The binder covers a patch of strands and loops on an archaeal MoaD/ThiS family protein. The surface is rich in isoleucine and valine, includes some charged and polar side chains, and runs into a C-terminal tail that ends in two glycines.

Target sequence: MKYIINGTKNDTKKSIKFNGTAKELLEKLGLNEQIVIIKRNGEIITELDKISDKDTVEIQKVILGG

The starting design is an antibody Fv: VH: EVQLVESGGGVVQPGGSLRLSCVASGFTISDYVINWVRQAPGKGLEWVAFVLLAFDVTYYAESVRGRFTISRDDSKNTVFLQMDSLRPEDTAIYYCAKAGKAEDGEPSLNNLDHWGQGTLVTVSS VL: QSALTQPASVSGSPGQSITISCTGTSSDVRYFDYVSWYRQHPGEAPKAIIFDVSKRPSGISNRFSGSKFGNTASLTISGLQAEDEADYYCAAYGSGFIMLFGGGTKVTVL

Here is the predicted structure of the unmutated complex.
């Protein structure tokens, strides 16, 4: 599974073998306490949606409060 | 003084295209999130899209995804909304709005603290 | 059809307090700690009144206050005045970070 995490110093494209929910992916990446927007193959998904090893995932860190 | 001014609205046939401009003054657009929000005549507010300009990341409502595209010209402090394949249900006043900053000065998605006056788009045959 | 439910109208007399509710469904509204409220006078652009549930932008009267309990946010206008007659919209982010607006509430000052 190819992925990128936007909004950090390390905006490099990465790859891991993964199949599971988006929530499980965030926990694996250490992002479970972050507010993020997730795109799977260009479409916004929720934490309950499944991600397969062939997907391309973009994770965008966001801030909601002011 | 913070201001946003929309332009580029007009009357167009279904299937046509328009490009809206949002010219900002009193702040630098790349420091903020800019939103497009529309309001059909006699109806409520509907979010259309935002751009997180620092990372050039755009998000669109399902109703416009694939038809609308945000672009920018930083030298003119301007955000654009390219609207293609227009439908009668896209008829609305289109506002651009600036979101605020978090306490640490980072752009935030919330608090649409400044709005333009809007530009009317009418899609009719 | 809005994921944020507001009453269609609320009325009050000058000097009274009124409250506008904004209720989200639990499946569609996830970030209710960041509810905002916008006022729109006829023919004008919306104006931010409240953000982050209870914060007032600079220049907004302390007659406007906000609160929430669970998935219901409330905007209270105390000391109701004629210029408060307007449409009021709540907004919050739902799943997938789409901004949701309530259907709007028309406030009438009797």
């Amino acid at each position: 599974m190819k992925y990128i995490i936007n909004g950090t110093k390390n905006d490099t494209k990465k790859s891991i073998k993964f199949n599971g929910t988006a929530k499980e992916l965030l926990e694996k990446l250490g992002l479970n306490e972050q507010i993020v927007i997730i795109k799977r193959n260009g479409e916004i998904i929720t934490e309950l949606d499944k991600i397969s090893d062939k997907d391309t995932v973009e994770i965008q860190k966001v801030i909601l409060g002011g | 003084e913070v201001q946003l001014v929309e332009s580029g609205g007009g009357v167009v046939q279904p299937g046509g295209s328009l490009r809206l401009s949002c010219v900002a003054s009193g702040f630098t657009i790349s420091d903020y999130v800019i939103n497009w929000v529309r309001q059909a005549p006699g109806k409520g507010l509907e979010w259309v899209a935002f751009v997180l300009l620092a990372f050039d990341v755009t998000y669109y409502a399902e109703s416009v995804r694939g038809r609308f595209t945000i672009s920018r010209d930083d030298s003119k402090n301007t955000v654009f909304l390219q609207m293609d394949s227009l439908r009668p249900e896209d008829t609305a006043i289109y506002y651009c709005a600036k979101a605020g900053k978090a306490e640490d000065g980072e752009p935030s998605l919330n608090n649409l603290d400044h709005w333009g006056q809007g530009t009317l788009v009418t899609v009719s045959s | 059809q809005s994921a944020l439910t507001q009453p269609a109208s609320v009325s009050g007399s000058p000097g009274q307090s009124i409250t506008i509710s904004c209720t989200g469904t639990s499946s569609d509204v996830r970030y209710f700690d960041y509810v905002s409220w916008y006022r729109q006078h006829p023919g004008e652009a919306p104006k931010a009144i409240i953000f982050d549930v209870s914060k007032r932008p600079s220049g907004i009267s302390n007659r406007f206050s906000g609160s929430k309990f669970g998935n219901t946010a409330s905007l209270t206008i105390s000391g109701l005045q004629a210029e408060d007659e307007a449409d009021y919209y709540c907004a919050a982010y739902g799943s997938g970070f789409i901004m949701l607006f309530g259907g709007g509430t028309k406030v009438t000052v009797l």

Numbering is sequential along each chain and follows no antibody scheme. Every outcome here comes from scoring the interface of a predicted structure, so neither structures nor outcomes are measured.

At the start, heavy-chain CDR-H2 lies against target Ile37, Lys39, Ile44 and Gln60. CDR-H3 and the light chain hold the target's tail, from Val62 to Gly66.

## Round 1

Heavy-chain Ser108Ala is paired with light-chain Tyr34Leu. The serine hydrogen-bonds to the backbone of target Ile63, Leu64 and Gly65, and the tyrosine rests against the last two.

Predicted affinity decreases, and the starting design stays. No reliable pose emerges. Either substitution may loosen the hold on the tail.

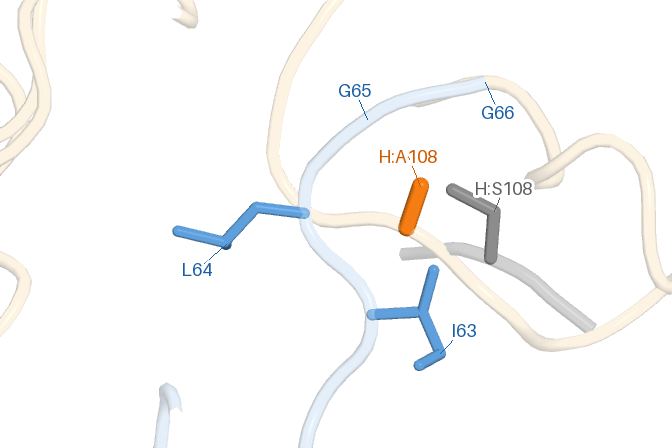
Heavy-chain Ser108Ala near target Ile63 to Gly66, with the old side chain gray, the new one orange and target residues blue. In every panel, a dashed line is a polar contact in that particular model; only those that persist from model to model count as bonds in the text.

## Round 2

Heavy-chain Val57Tyr changes a contact with target Gln60, while light-chain Tyr31Leu replaces a ring lying against target Ile35 and Leu64.

The pair is predicted to be harmful and is dropped. The complex is uncertain, so crowding by the new tyrosine is only a possibility.

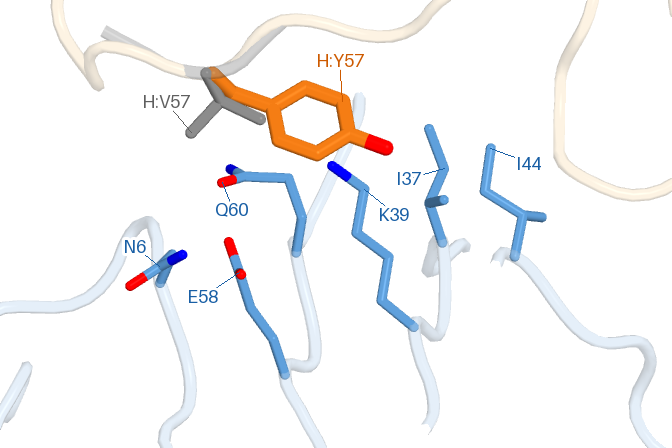
Heavy-chain Val57Tyr, laid onto the earlier pose near target Ile37, Lys39, Ile44 and Gln60.

## Round 3

Light-chain Asp52Gly comes alone. The aspartate touches target Gly65 and hydrogen-bonds to the backbone of Gly66.

The modelled interaction gets weaker, with no dependable pose, and the aspartate stays. A glycine tail offers only backbone to hold, so losing a polar partner for it probably matters.

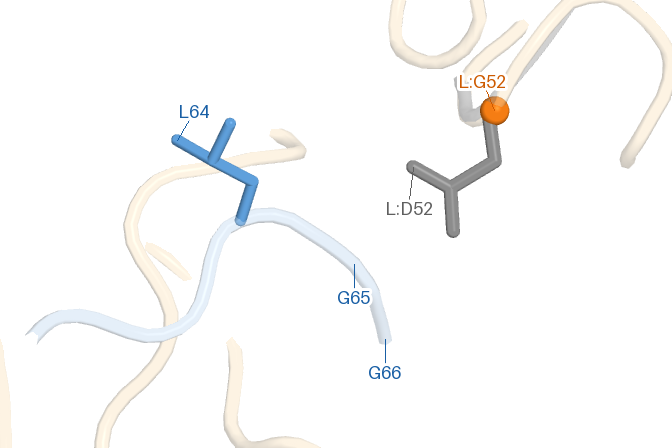
Light-chain Asp52Gly, laid onto the earlier pose near target Leu64, Gly65 and Gly66.

## Round 4

Light-chain Tyr93Lys and Phe97Trp alter CDR-L3. Both original rings touch target Leu64, and the phenylalanine also reaches Ile35, Val36, Ile37 and Val62.

Predicted binding is reduced, and neither is kept. The antibody cannot be placed with confidence. A charge or a larger ring may fit poorly against this hydrophobic patch.

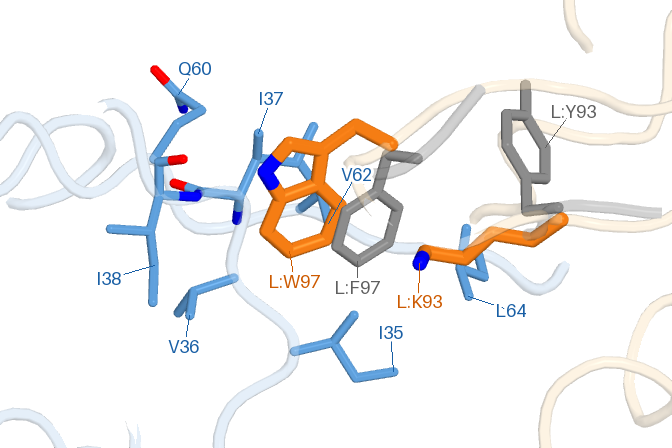
Light-chain Tyr93Lys and Phe97Trp, laid onto the earlier pose near target Ile35, Ile37, Val62 and Leu64.

## Round 5

Heavy-chain Phe55Met comes with light-chain Gly96Asn. The phenylalanine contacts target Gly7, and the light-chain glycine just grazes target Ile44.

Predicted binding is essentially unchanged, so the starting design remains the best design so far. Methionine meets target Asn6 and Gln60, and asparagine meets target Thr46, apparently without net benefit.

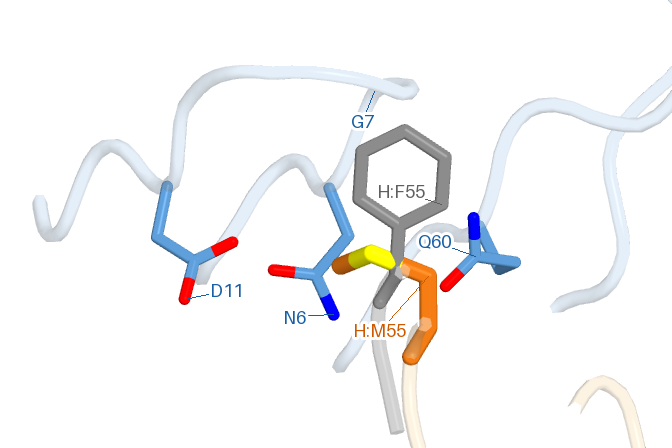
Heavy-chain Phe55Met near target Asn6, Gly7 and Gln60.

## Round 6

Light-chain Asp52Tyr puts an aromatic ring where aspartate meets target Gly65 and Gly66.

This is expected to reduce affinity and is set aside. No trustworthy pose results. Since both glycine and tyrosine fall short, the site seems to suit aspartate's short polar side chain.

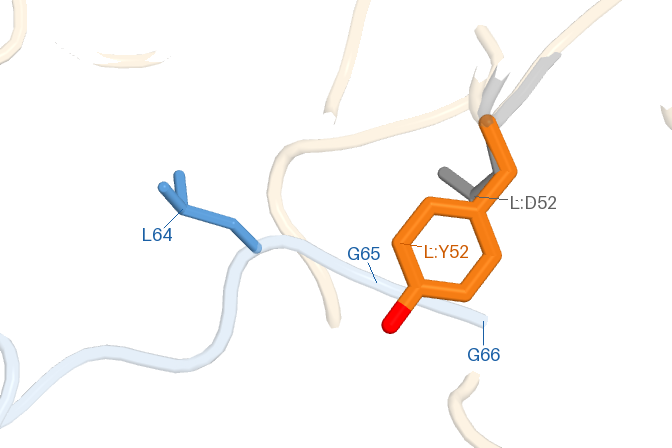
Light-chain Asp52Tyr, laid onto the earlier pose near target Leu64, Gly65 and Gly66.

## Round 7

Heavy-chain Val57Ala and Ser108His are made together. The valine touches target Gln60, and the serine bonds to the tail's backbone.

Predicted affinity increases, giving a new best design so far. The pose shifts: alanine contacts target Ile37 and Ile44, and histidine lies against target Ile63 without the serine's hydrogen bonds. Heavy-chain Phe55 leaves target Gly7 for Ile37 and Lys39, gaining a backbone hydrogen bond to that lysine. Heavy-chain Tyr59 loses target Lys39, and light-chain Phe97 loses target Val62. The new seating of CDR-H2 may explain the gain, but neither substitution can be credited alone.

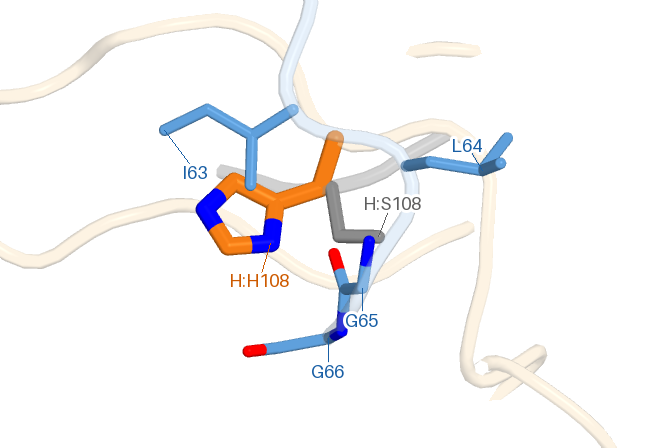
Heavy-chain Ser108His near target Ile63 to Gly66.

## Round 8

Heavy-chain Phe55Met is now made alone. In the shifted pose, the ring touches target Ile37, Lys39, Glu58 and Gln60.

The modelled interaction gets stronger, and methionine is carried forward. It keeps those partners and the backbone bond to target Lys39, although heavy-chain Ala57 loses target Ile37. A flexible side chain may fit this mixed surface better than a rigid ring. In round 5, the same substitution had different surroundings and a companion change.

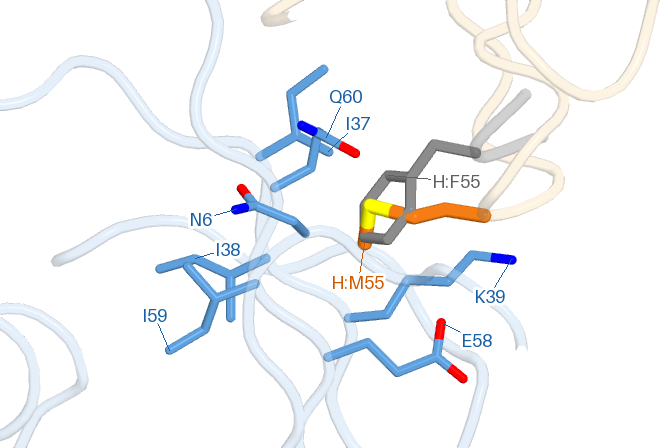
Heavy-chain Phe55Met near target Ile37, Lys39, Glu58 and Gln60.

## Round 9

Heavy-chain Glu106Gly accompanies light-chain Tyr31Phe. The glutamate forms a salt bridge with target Lys61 and touches Ile63, while the tyrosine contacts target Ile35 and Leu64.

Predicted affinity decreases sharply, and the pair is discarded. Phenylalanine keeps the tyrosine's partners, but glycine hardly reaches the target. Lost packing and a floppier CDR-H3 are plausible causes, though the missing tyrosine hydroxyl may also count.

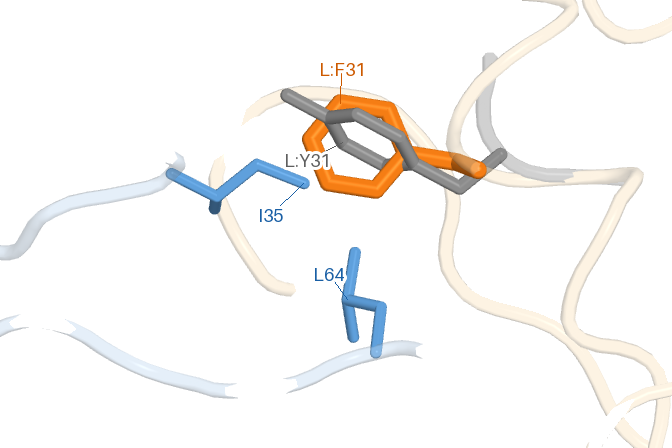
Light-chain Tyr31Phe near target Ile35 and Leu64.

## Round 10

Heavy-chain Leu109Pro joins light-chain Asp52Glu. The leucine touches target Val62 and Leu64 and pairs its backbone with that of Ile63. The aspartate holds the terminal glycines.

Predicted binding is greatly reduced, no clear pose is found, and neither is kept. Proline lacks an amide hydrogen and could disrupt the backbone pairing, while glutamate may be too long for the aspartate's role.

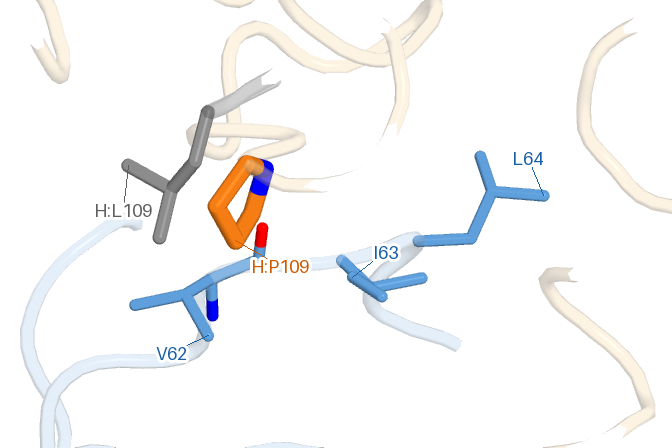
Heavy-chain Leu109Pro near target Val62, Ile63 and Leu64.

## Round 11

Heavy-chain Tyr59Ala removes a ring that covers target Ile37 and Ile44.

The substitution is predicted to be harmful, so tyrosine stays. Alanine only brushes target Ile44, and heavy-chain Asp56 loses its backbone bond to target Lys39. New contacts, including a salt bridge from light-chain Arg30 to target Glu47, do not compensate. The ring probably both buries the isoleucines and steadies CDR-H2.

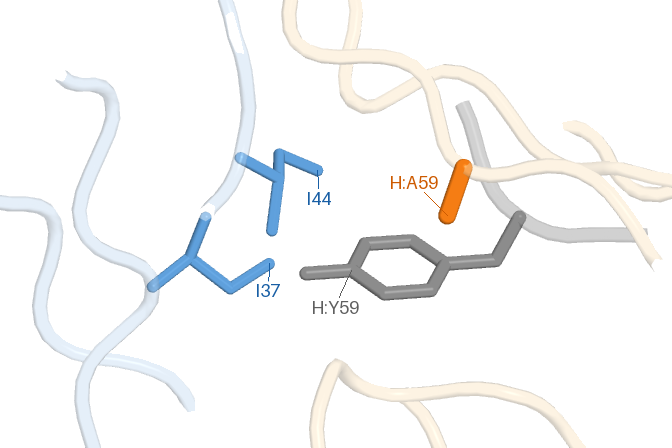
Heavy-chain Tyr59Ala near target Ile37 and Ile44.

## Round 12

Heavy-chain Ala57Ile is combined with heavy-chain His108Ser. The alanine touches target Ile44, and the histidine now contacts target Ile63 and Leu64.

The modelled interaction gets much weaker, and both are rejected. Without a credible pose, contacts cannot say whether the added bulk or the lost histidine is responsible.

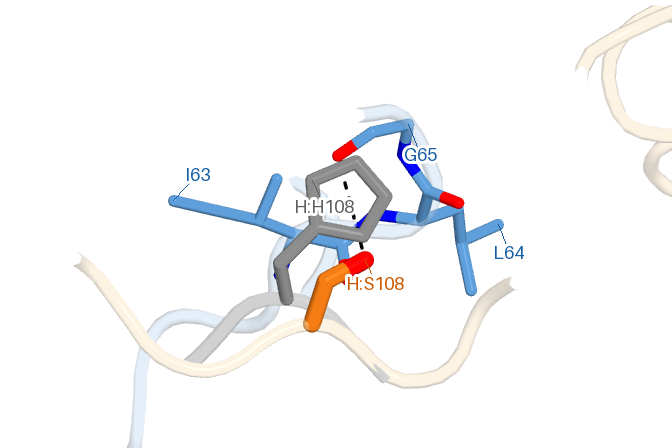
Heavy-chain His108Ser near target Ile63, Leu64 and Gly65.

## Round 13

Heavy-chain Ala57Val and Glu106Val change the contact with target Ile44 and remove the salt bridge to target Lys61.

The pair is predicted to be harmless but offers no clear gain, so it is not adopted. Heavy-chain Val57 touches target Ile37, Lys39 and Ile44, and heavy-chain Val106 touches target Lys61, Val62 and Ile63. Nonpolar packing may stand in for the salt bridge.

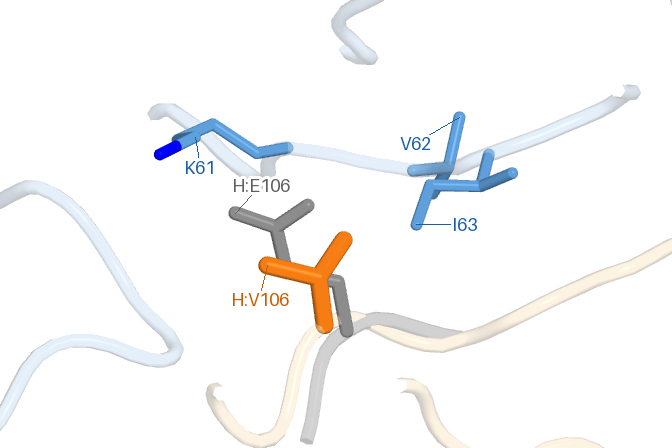
Heavy-chain Glu106Val near target Lys61, Val62 and Ile63.

## Round 14

Heavy-chain Pro107Arg comes with light-chain Tyr34Asn. The proline touches target Gln60 and shares a backbone hydrogen bond with Ile63. The tyrosine lies over target Leu64 and Gly65.

Predicted affinity decreases steeply, and neither is retained. Arginine adds a backbone bond with target Lys61, and asparagine bonds to the backbone of target Leu64. However, light-chain Asp52 loses its bond to target Gly66, and heavy-chain Ala57 leaves target Ile44. The new hydrogen bonds may not repay a looser hold on the tail's tip.

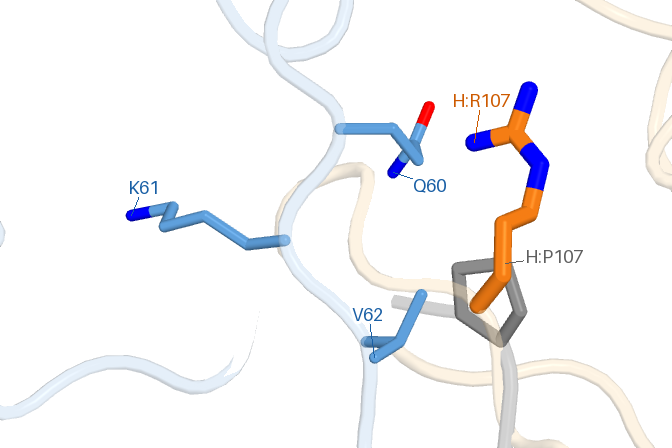
Heavy-chain Pro107Arg near target Gln60, Lys61 and Val62.

## Round 15

Heavy-chain Tyr59Phe and Asn110Ile each remove a polar group. The tyrosine covers target Ile37 and Ile44, while the asparagine scarcely meets target Ile63 and Leu64.

Together they are expected to reduce affinity greatly, and both are dropped. Phenylalanine keeps both isoleucine contacts and the new isoleucine rests on target Leu64, so the contacts do not explain the loss.

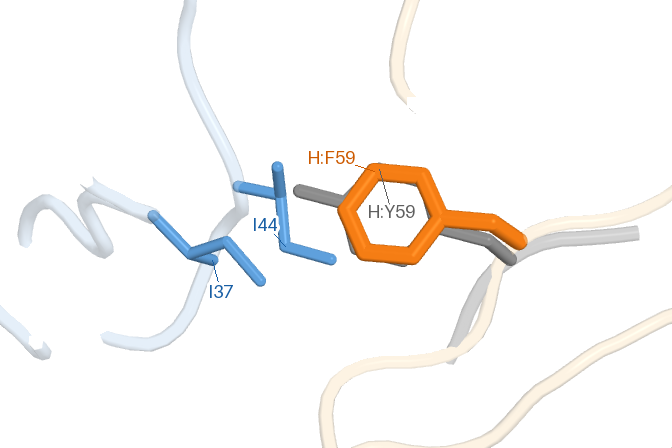
Heavy-chain Tyr59Phe near target Ile37 and Ile44.

## Round 16

Heavy-chain Phe50His and Asp56Pro alter CDR-H2. The phenylalanine touches target Ile37, and the aspartate makes a backbone hydrogen bond to target Lys39.

The combination is predicted to be very harmful and is not kept. Its pose is unresolved. Proline may distort the loop, and histidine may be too polar a partner for isoleucine.

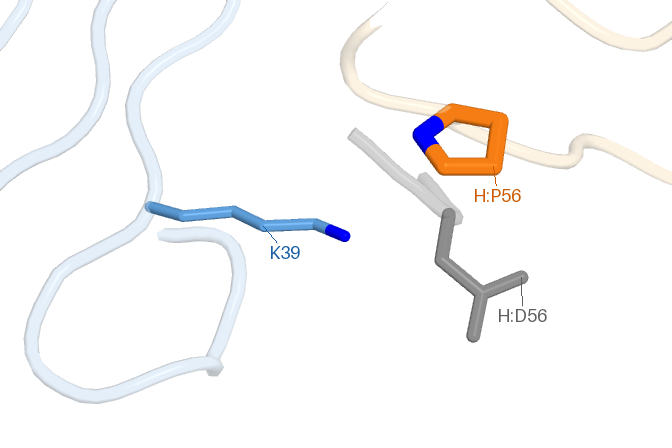
Heavy-chain Asp56Pro near target Lys39.

## Round 17

Heavy-chain Glu106Leu is paired with light-chain Tyr93Ile. The glutamate touches target Ile63 and forms the salt bridge with Lys61, and the tyrosine contacts target Leu64.

Predicted binding is improved, and both enter the best design so far. The new residues keep the same neighbours without the salt bridge, and heavy-chain Pro107 gains target Val62. Leucine may suit the target's isoleucine and the hydrocarbon stem of its lysine, consistent with round 13, but the light-chain substitution could equally contribute.

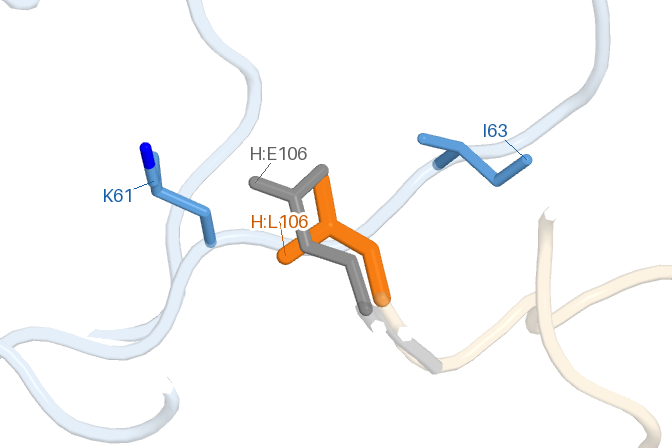
Heavy-chain Glu106Leu near target Lys61 and Ile63.

## Round 18

Heavy-chain His108Ser and light-chain Ile93Tyr restore two starting residues. The histidine touches target Ile63 and Leu64, and the isoleucine also meets Leu64.

The modelled interaction gets far weaker, so neither reversal stands. Serine touches target Ile63 and bonds to the backbone of Gly65, but misses Leu64, which the tyrosine still contacts. Heavy-chain Pro107 loses target Val62, and light-chain Tyr34 loses target Gly66. Together with rounds 7 and 12, this suggests that histidine helps seat the tail, although it is never tested alone.

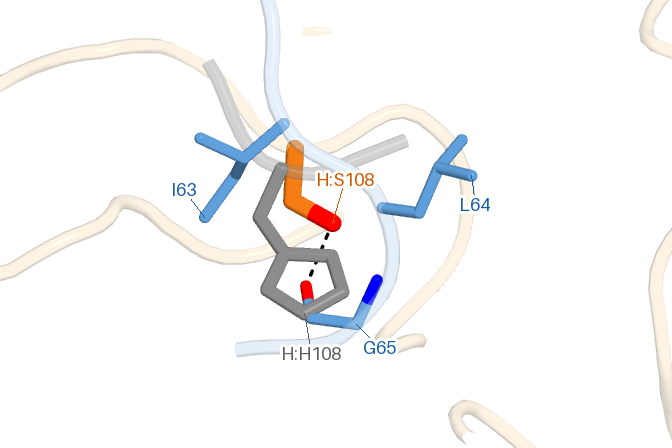
Heavy-chain His108Ser near target Ile63, Leu64 and Gly65.

## What the predictions favor

The best design overall comes from round 17. It carries heavy-chain Phe55Met, Val57Ala, Glu106Leu and Ser108His with light-chain Tyr93Ile, and its predicted binding is greatly improved over the start, with a confidently modelled interface.

Final sequence: VH: EVQLVESGGGVVQPGGSLRLSCVASGFTISDYVINWVRQAPGKGLEWVAFVLLAMDATYYAESVRGRFTISRDDSKNTVFLQMDSLRPEDTAIYYCAKAGKAEDGLPHLNNLDHWGQGTLVTVSS VL: QSALTQPASVSGSPGQSITISCTGTSSDVRYFDYVSWYRQHPGEAPKAIIFDVSKRPSGISNRFSGSKFGNTASLTISGLQAEDEADYYCAAIGSGFIMLFGGGTKVTVL

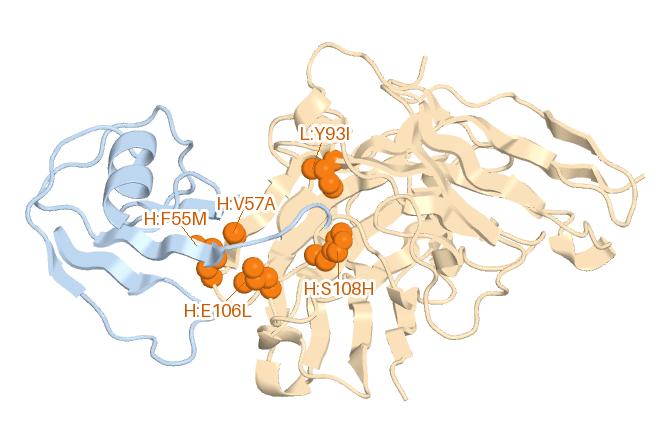
The final complex, with the target pale blue, the binder pale orange and the side chains that differ from the start as orange spheres.

Along the target's tail, the predictions favor backbone pairing surrounded by side-chain packing. Heavy-chain Pro107 and Leu109 bond to the backbone of target Ile63, while heavy-chain Leu106 and His108 lie against that residue. Heavy-chain position 106 seems to need a side chain that packs, but not a charge. Light-chain Tyr31, Tyr34 and Ile93 gather around target Leu64, and the short, polar light-chain Asp52 holds target Gly66.

Around target Ile37, they favor a flexible methionine at heavy-chain 55, a small residue such as alanine or valine at 57, and tyrosine at 59, with light-chain Phe97 alongside. Backbone hydrogen bonds from heavy-chain 55 and 56 secure target Lys39.

The clearest things to avoid are replacing light-chain Asp52 and stripping the ring from heavy-chain Tyr59. Paired substitutions also argue, less directly, against new prolines or glycines in the heavy-chain contact loops, a small residue at heavy-chain 108, a charge at light-chain 93, and loss of the ring at light-chain 34.